# Fitting a helical minibinder to a MarR family regulator

How can a small protein cover a surface that is partly oily and partly charged? Burying nonpolar side chains helps only if their shapes fit, and a charge taken out of water needs a partner. Our target, a MarR family transcriptional regulator from Actinomycetes, poses both problems at a mostly helical site.

The target sequence: MTTSLPLWQLSCFGFAELAESVQRTHSALSQKVAAMRTAGWVQTVVGDDARTRKVMLTDQTRRVVDRLAAEWRAAEAAVADLEAGIPYPLSQVVTDIERALERQSFHDRIAEKLAEDPAWD

The starting minibinder, 71 residues long: SLSGRSKLMYLYFKKRYPKMPEEVFEYLIEAFEAAKKAKTPEEKKEAKKLAAAAAIFFLLFLLEEEEEEEE

Predicted starting complex, target first:
């Protein structure tokens, strides 16, 4: 039960650091940020180093991000509550089914059953 | 591959945001998981970078959705 870091401390961040994290080109990221700036969702400020530009969310946009983070945390808690209230954890069941399907796909399992049915063909 | 809990989260958010690209959801998953797992200062710094990236891509998705609505 480790306390999560606050996800949305997005006061400022650098383009170079962001591009490295998401492995995208710096120019492609700049185009997307420029669209957000034109819409009034972010603003660009000079960082401590004059070569560094940082992106800062406007207050309106911070509220949107905060609402998303709250919804995400609520959904995680709801999943945990759901799993605590049933005899089988849904996440474990989903994981087990996925593993079984990796060994033999659903399509192949259906094909085997069809091959056994005289009505098929 | 996603954990079973991440798949349940995906199902909920896919219904909540039907037009959201899967890559945006993957960024969100990665950011929240990194935030929960981060313990060292270096890990916390990386988690903040991932959170910033996920937030930017989610906001871009919302902006594009608004631009497609003309009325």
């Amino acid at each position: 039960m480790t306390t999560s870091l606050p996800l949305w401390q997005l006061s400022c961040f650098g383009f170079a650091e962001l591009a490295e994290s998401v492995q995208r080109t710096h120019s492609a990221l700049s185009q997307k940020v420029a669209a957000m700036r034109t819409a009034g969702w972010v603003q660009t400020v000079v960082g401590d180093d004059a070569r560094t530009r940082k992106v800062m969310l406007t207050d309106q946009t911070r509220r949107v991000v905060d609402r998303l983070a709250a919804e995400w945390r609520a959904a995680e808690a709801a999943v945990a509550d759901l799993e605590a209230g049933i005899p089988y954890p849904l996440s474990q069941v989903v994981t087990d089914i996925e593993r079984a399907l990796e060994r033999q796909s659903f399509h192949d399992r259906i094909a085997e059953k069809l091959a056994e049915d005289p009505a098929w063909d | 591959s996603l954990s079973g809990r991440s798949k349940l989260m995906y199902l909920y958010f896919k219904k909540r945001y039907p037009k959201m690209p899967e890559e945006v959801f993957e960024y969100l998953i990665e950011a929240f998981e990194a935030a929960k797992k981060a313990k060292t200062p270096e890990e916390k710094k990386e988690a903040k970078k991932l959170a910033a990236a996920a937030a930017i891509f989610f906001l871009l998705f919302l902006l594009e959705e608004e631009e497609e609505e003309e009325e």

All structures and binding outcomes here are computational predictions, and none comes from an assay.

The binder has three helices. Helix 1 runs along the target from E71 to E98, helix 2 gathers around target W72, and helix 3 crosses a surface that includes target F13, M36, W41 and V65. Each round mutates the running best, initially the starting design, and is compared with it. Mutations always refer to the binder.

## Around target L7, V79 and W72

Is the A35->V variant predicted to retain less affinity for the target than the running best? Yes, it retains less. Binder A35, in helix 2, only grazes target S4 and L7. The larger valine finds no lasting contact, and binder Y27 loses its packing against target V22. A small shift in the binder's seating may be responsible, though the contacts do not settle it. The mutation is dropped.

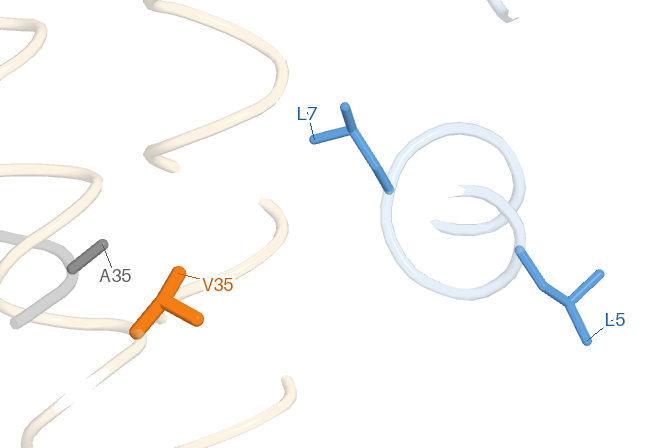
A35->V beside target L5 and L7, with the old side chain in gray, the new one in orange and target residues in blue. Dashes in these pictures mark polar contacts in a single prediction; the text goes by what most predictions agree on, which may be fewer bonds.

Is predicted binding worse or better with A51->L? Worse, so alanine stays. Either side chain rests against target L7, but farther along helix 3, binder L59 loses target V65, and binder L62 and L63 lose target W41. The extra bulk may nudge the helix out of place, a reminder to look well beyond the mutated residue.

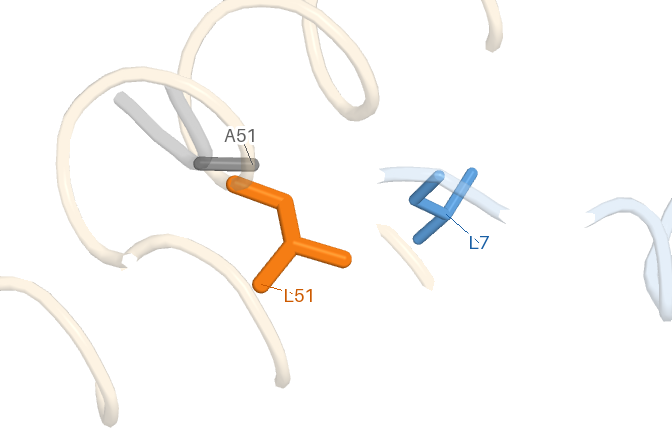
A51->L beside target L7.

In short, what is the expected effect of L8->E/A51->L? It is expected to diminish binding, and neither mutation is kept. Binder L8 lies against target V79 and L90. Glutamate keeps only V79 and brings a negative charge near target E83, which plausibly repels it. The leucine at binder position 51 now has no stable contact, and since it was unfavorable alone, glutamate cannot be assigned all the blame.

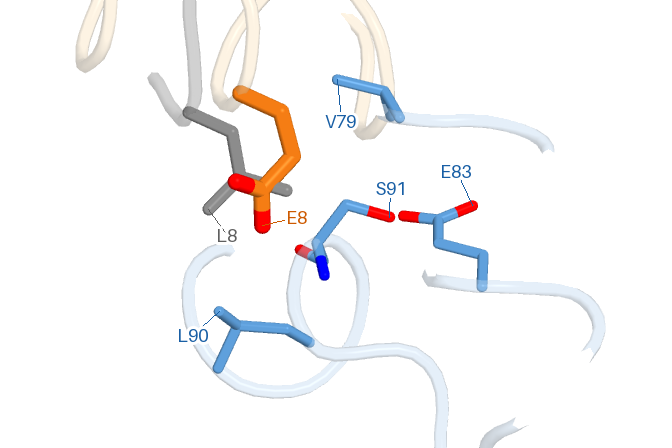
L8->E among target V79, E83, L90 and S91.

In the computational model, does F25->L/K49->I tighten or loosen the complex? It loosens the complex. Binder F25 packs against target W72, a contact that leucine fails to maintain. Binder K49 only brushes target S21, while isoleucine meets target E17, whose charge it cannot complement. Losing an aromatic neighbor for the tryptophan is a plausible cost, but the mutations are not separated, and both are discarded.

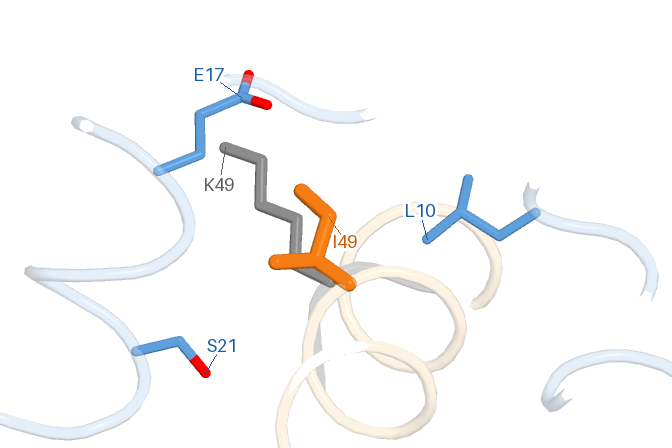
K49->I near target L10, E17 and S21.

## Along helix 3 and across its neighbors

Does the A47->W/K48->L/L50->K/E66->V variant retain less predicted affinity than the running best? Yes, far less, and it is set aside. Binder A47 and L50 have no steady target partner, while K48 and E66 merely skim target Q9 and W41, respectively. The variant cannot be placed reliably on the target, so contacts offer no explanation. Rearranging oily and charged residues along helix 3 might disturb the binder's own fold.

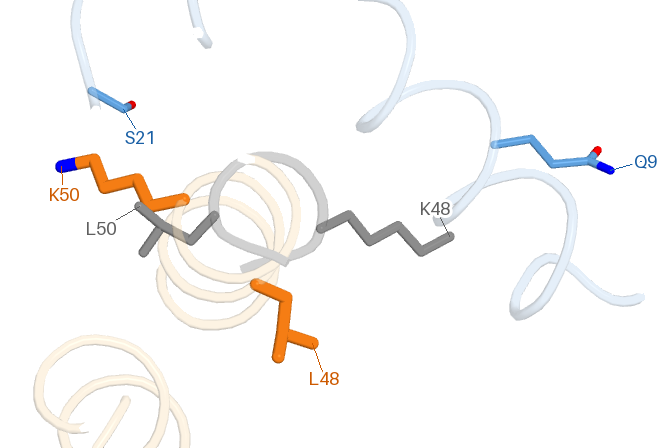
K48->L/L50->K with target Q9 and S21.

Is modelled binding worse or better with I29->A? Neither; it is about the same. Alanine still touches target W72, as isoleucine does, and binder L28 gains a contact with target L68. The larger side chain therefore seems dispensable at this helix 2 position, but with no clear gain, the running best keeps I29.

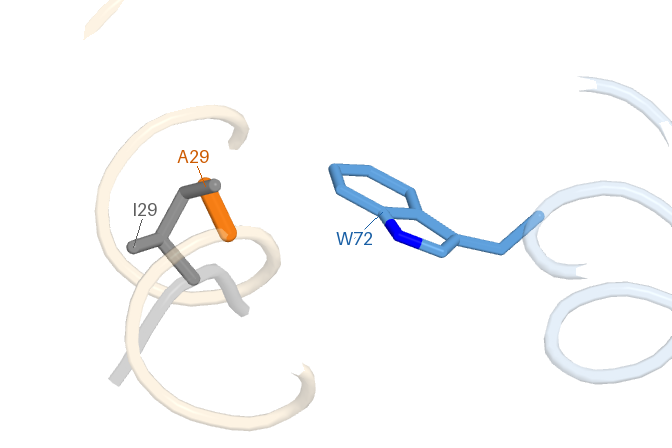
I29->A beside target W72.

What effect on binding should we expect from L8->Q/F32->I/I56->F/F58->M? It is expected to diminish binding greatly. These mutations reach all three helices. Beforehand, binder L8 contacts target V79 and L90, binder F32 spans target L7, W8, A69 and W72, and binder I56 and F58 meet target F13 and L68, respectively. Afterward, no dependable arrangement emerges. Altering so much nonpolar packing at once may be the trouble, but no single mutation can be blamed, and the set is dropped.

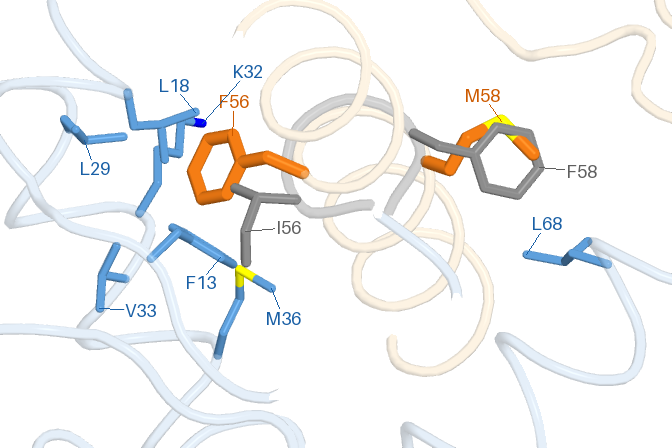
I56->F/F58->M with target F13, L18, L29, M36 and L68 among the surrounding residues.

Does L8->D/Y12->E/L50->F/A52->N tighten or loosen the modelled complex? It loosens it severely, leaving no trustworthy bound structure and nothing to carry forward. Binder Y12 originally hydrogen-bonds to target E71 and packs against it and target A75. Acids at binder positions 8 and 12 would face an already acidic stretch, and asparagine would put a polar group where binder A52 meets target F13. Binder L50 has no regular contact to lose. Repulsion and poorly matched polarity are reasonable suspects, though neither is isolated.

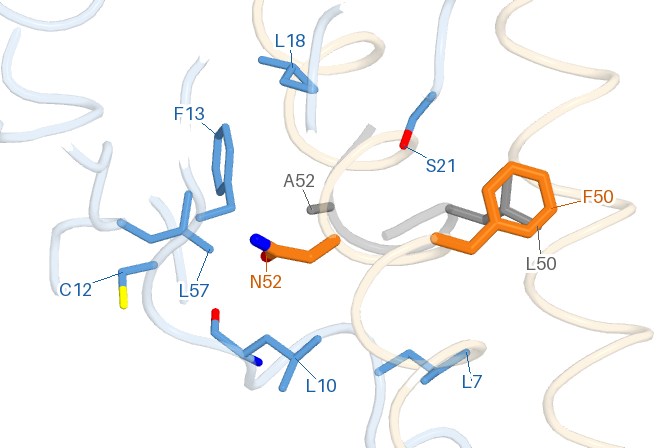
L50->F/A52->N near target L7, L10, F13, L18 and S21.

## The nonpolar faces around target M36, V65 and A75

Is the L59->W variant predicted to hold less affinity than the running best? Yes, much less. Binder L59 nestles among target M36, W41, L57, T61, V64 and V65. With tryptophan, the model finds no convincing placement for the binder. Both side chains are hydrophobic, so the likely problem is shape: a rigid double ring may not fit a hollow that suits leucine. L59 stays.

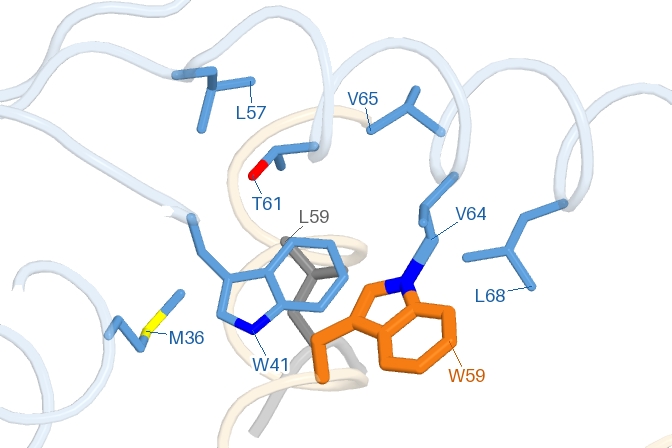
L59->W among target M36, W41, L57, T61, V64, V65 and L68.

Does computed binding come out worse or better with K14->R/I56->F? Better, and both mutations enter the running best. Binder position 14 makes no persistent target contact as either lysine or arginine. At position 56, isoleucine touches target F13, whereas phenylalanine reaches target L18, L29, V33 and M36. Binder Y27 meanwhile loses target V22. The ring's fit in this nonpolar patch is the likelier source of the gain, although it is not tested alone. Notice that I56->F also belongs to an earlier discarded set: a poor combination does not condemn each member.

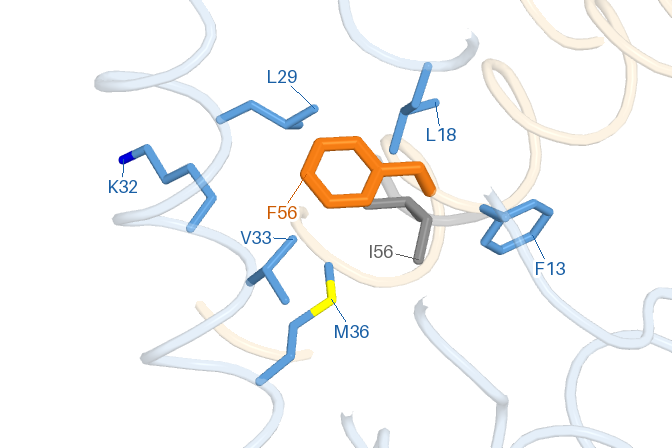
I56->F with target F13, L18, L29, K32, V33 and M36.

Briefly, what is F13->W/L60->M expected to do to binding? It is expected to weaken it sharply, and the pair is dropped. Binder F13 lies against target E71, W72 and A75, while binder L60 meets target K32 and M36. The variant's position is too uncertain to read new contacts. Tryptophan may crowd helix 1, or flexible methionine may support helix 3 less well; even conservative-looking swaps can be costly together.

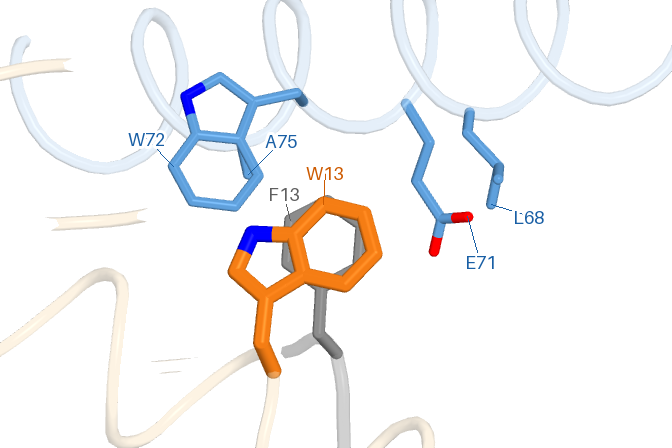
Binder F13->W beside target L68, E71, W72 and A75.

In the model, does A55->I tighten or loosen the complex? It tightens the complex, and this variant becomes the running best. Just before the change, binder A55 contacts target V65. Isoleucine keeps that partner and adds target W8 and F13. Binder A53 and A54 also pick up target S21 and W8, respectively, although binder L59 loses target V65. Here a lone mutation earns the credit, probably because its branched side chain fills nonpolar space that alanine leaves open.

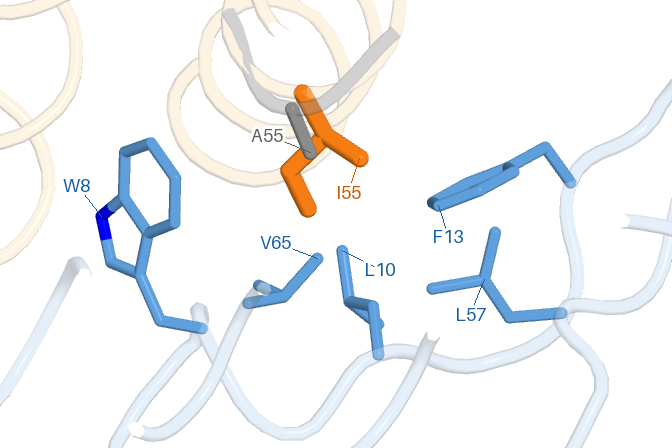
A55->I among target W8, L10, F13, L57 and V65.

Does Y27->H/A35->V/F57->S/L63->F leave less predicted affinity than the running best has? No, the variant holds more, and all four mutations are carried forward. Phenylalanine at binder position 63 keeps leucine's contacts with target A35, M36 and W41 and extends to target K32 and A39. Serine at 57 gives up packing against target V22 and R24, only grazing V22, while binder E64 gains a salt bridge to R24. Binder L59 regains target L57 and V65.

Binder position 27 has no steady contact either way, and position 35 touches target L7 both before and after. The broader ring at 63 and the new charge pair are plausible contributors, but neither is isolated. A35->V, unfavorable alone in the starting design, may simply be tolerated here.

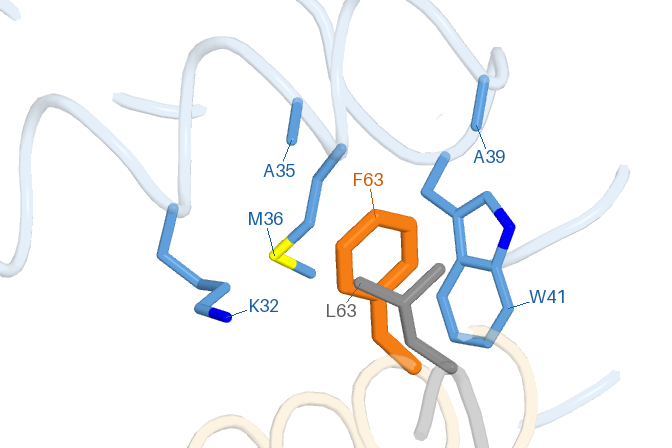
L63->F against target K32, A35, M36, A39 and W41.

Is binding predicted to be worse or better with L28->V/F32->Y/I55->V/F63->L? Far worse, so the running best stands. Binder position 28 still touches target W72. Tyrosine at 32 keeps W72 and hydrogen-bonds to target E76, but loses target L7. Valine at 55 trades target V65 for W8, and leucine at 63 lets go of target K32 and A35. The smaller side chains may fill the interface less well; in any case, a new hydrogen bond and some packing gained elsewhere do not rescue this combination.

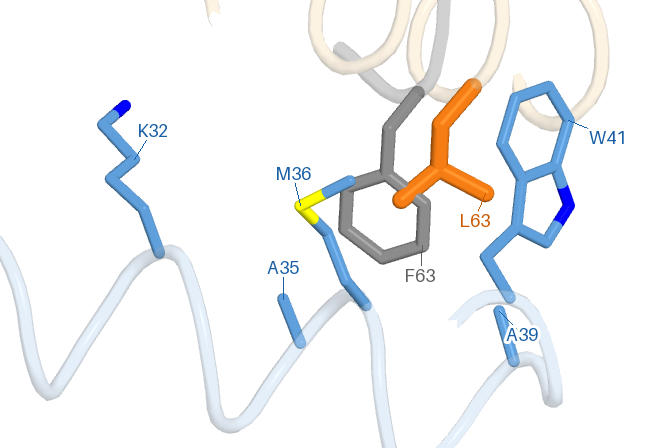
F63->L against target K32, A35, M36, A39 and W41.

## Helix 1 beside target V79 and E83

What, is the expected effect of L8->I/I29->A on binding? Essentially none, and neither mutation is adopted. Binder L8 at this stage touches target V79, while isoleucine also reaches target L90, S91 and V94. Alanine at 29 again preserves contact with target W72, and binder Y17 gains a hydrogen bond to target E71. A longer list of contacts need not mean stronger predicted binding.

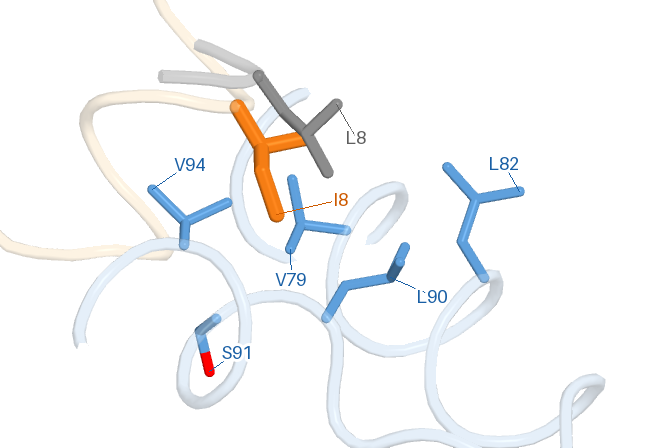
L8->I near target V79, L82, L90, S91 and V94.

Does R5->E/S57->D tighten or loosen the computed complex? It loosens it, and the pair is discarded. Binder R5 packs against target V79 and forms a salt bridge with target E83. Glutamate instead touches target S91 and sets like charges side by side at E83. Aspartate at binder position 57 meets nonpolar target V22, and binder I55 loses target V65. The charge reversal is a natural explanation, though the aspartate may share the cost.

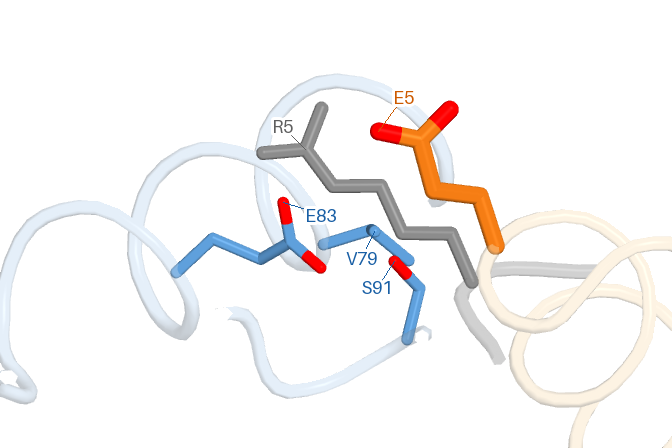
R5->E with target V79, E83 and S91.

## The interface as a whole

The overall best design carries K14->R/Y27->H/A35->V/A55->I/I56->F/F57->S/L63->F. It is predicted to bind far better than the start, with a confidently modelled interface.

Its sequence: SLSGRSKLMYLYFRKRYPKMPEEVFEHLIEAFEAVKKAKTPEEKKEAKKLAAAAIFSFLLFLFEEEEEEEE

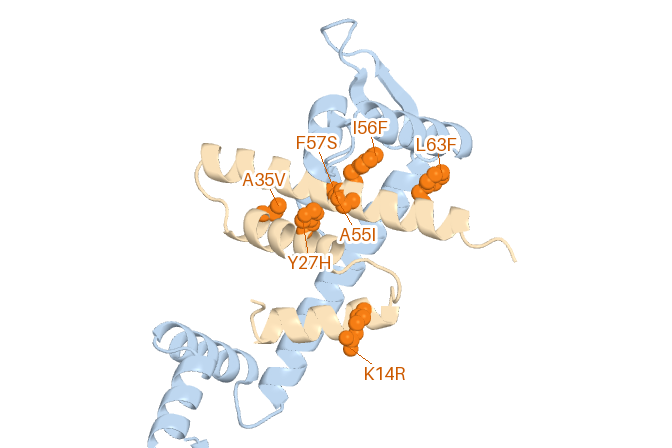
The whole final complex, with the target in pale blue, the binder in pale orange and side chains that differ from the start as orange spheres.

What, then, does this target want? On helix 3, the predictions favor nonpolar side chains sized to each spot: isoleucine at 55 against target L7 and V65, phenylalanine at 56 against target L18, L29 and M36, leucine at 59 among target L57, T61 and V65, and phenylalanine at 63 beside target M36 and W41. The evidence is most direct at binder positions 55 and 59, where mutations are tested alone.

On the other helices, the favored design keeps binder F13, F25 and F32 around target W72, while position 29 accepts isoleucine or alanine and position 8 appears to accept leucine or isoleucine. Polar partners complete the fit: binder R5 with target E83, binder Y12 and R16 with target E71, binder K36 with target E76, and binder E64 with target R24 and K32.

The predictions argue against tryptophan at binder position 59 and leucine at 51. More tentatively, because those mutations come in groups, they discourage acids at binder positions 5, 8 and 12 and replacing the phenylalanines around target W72.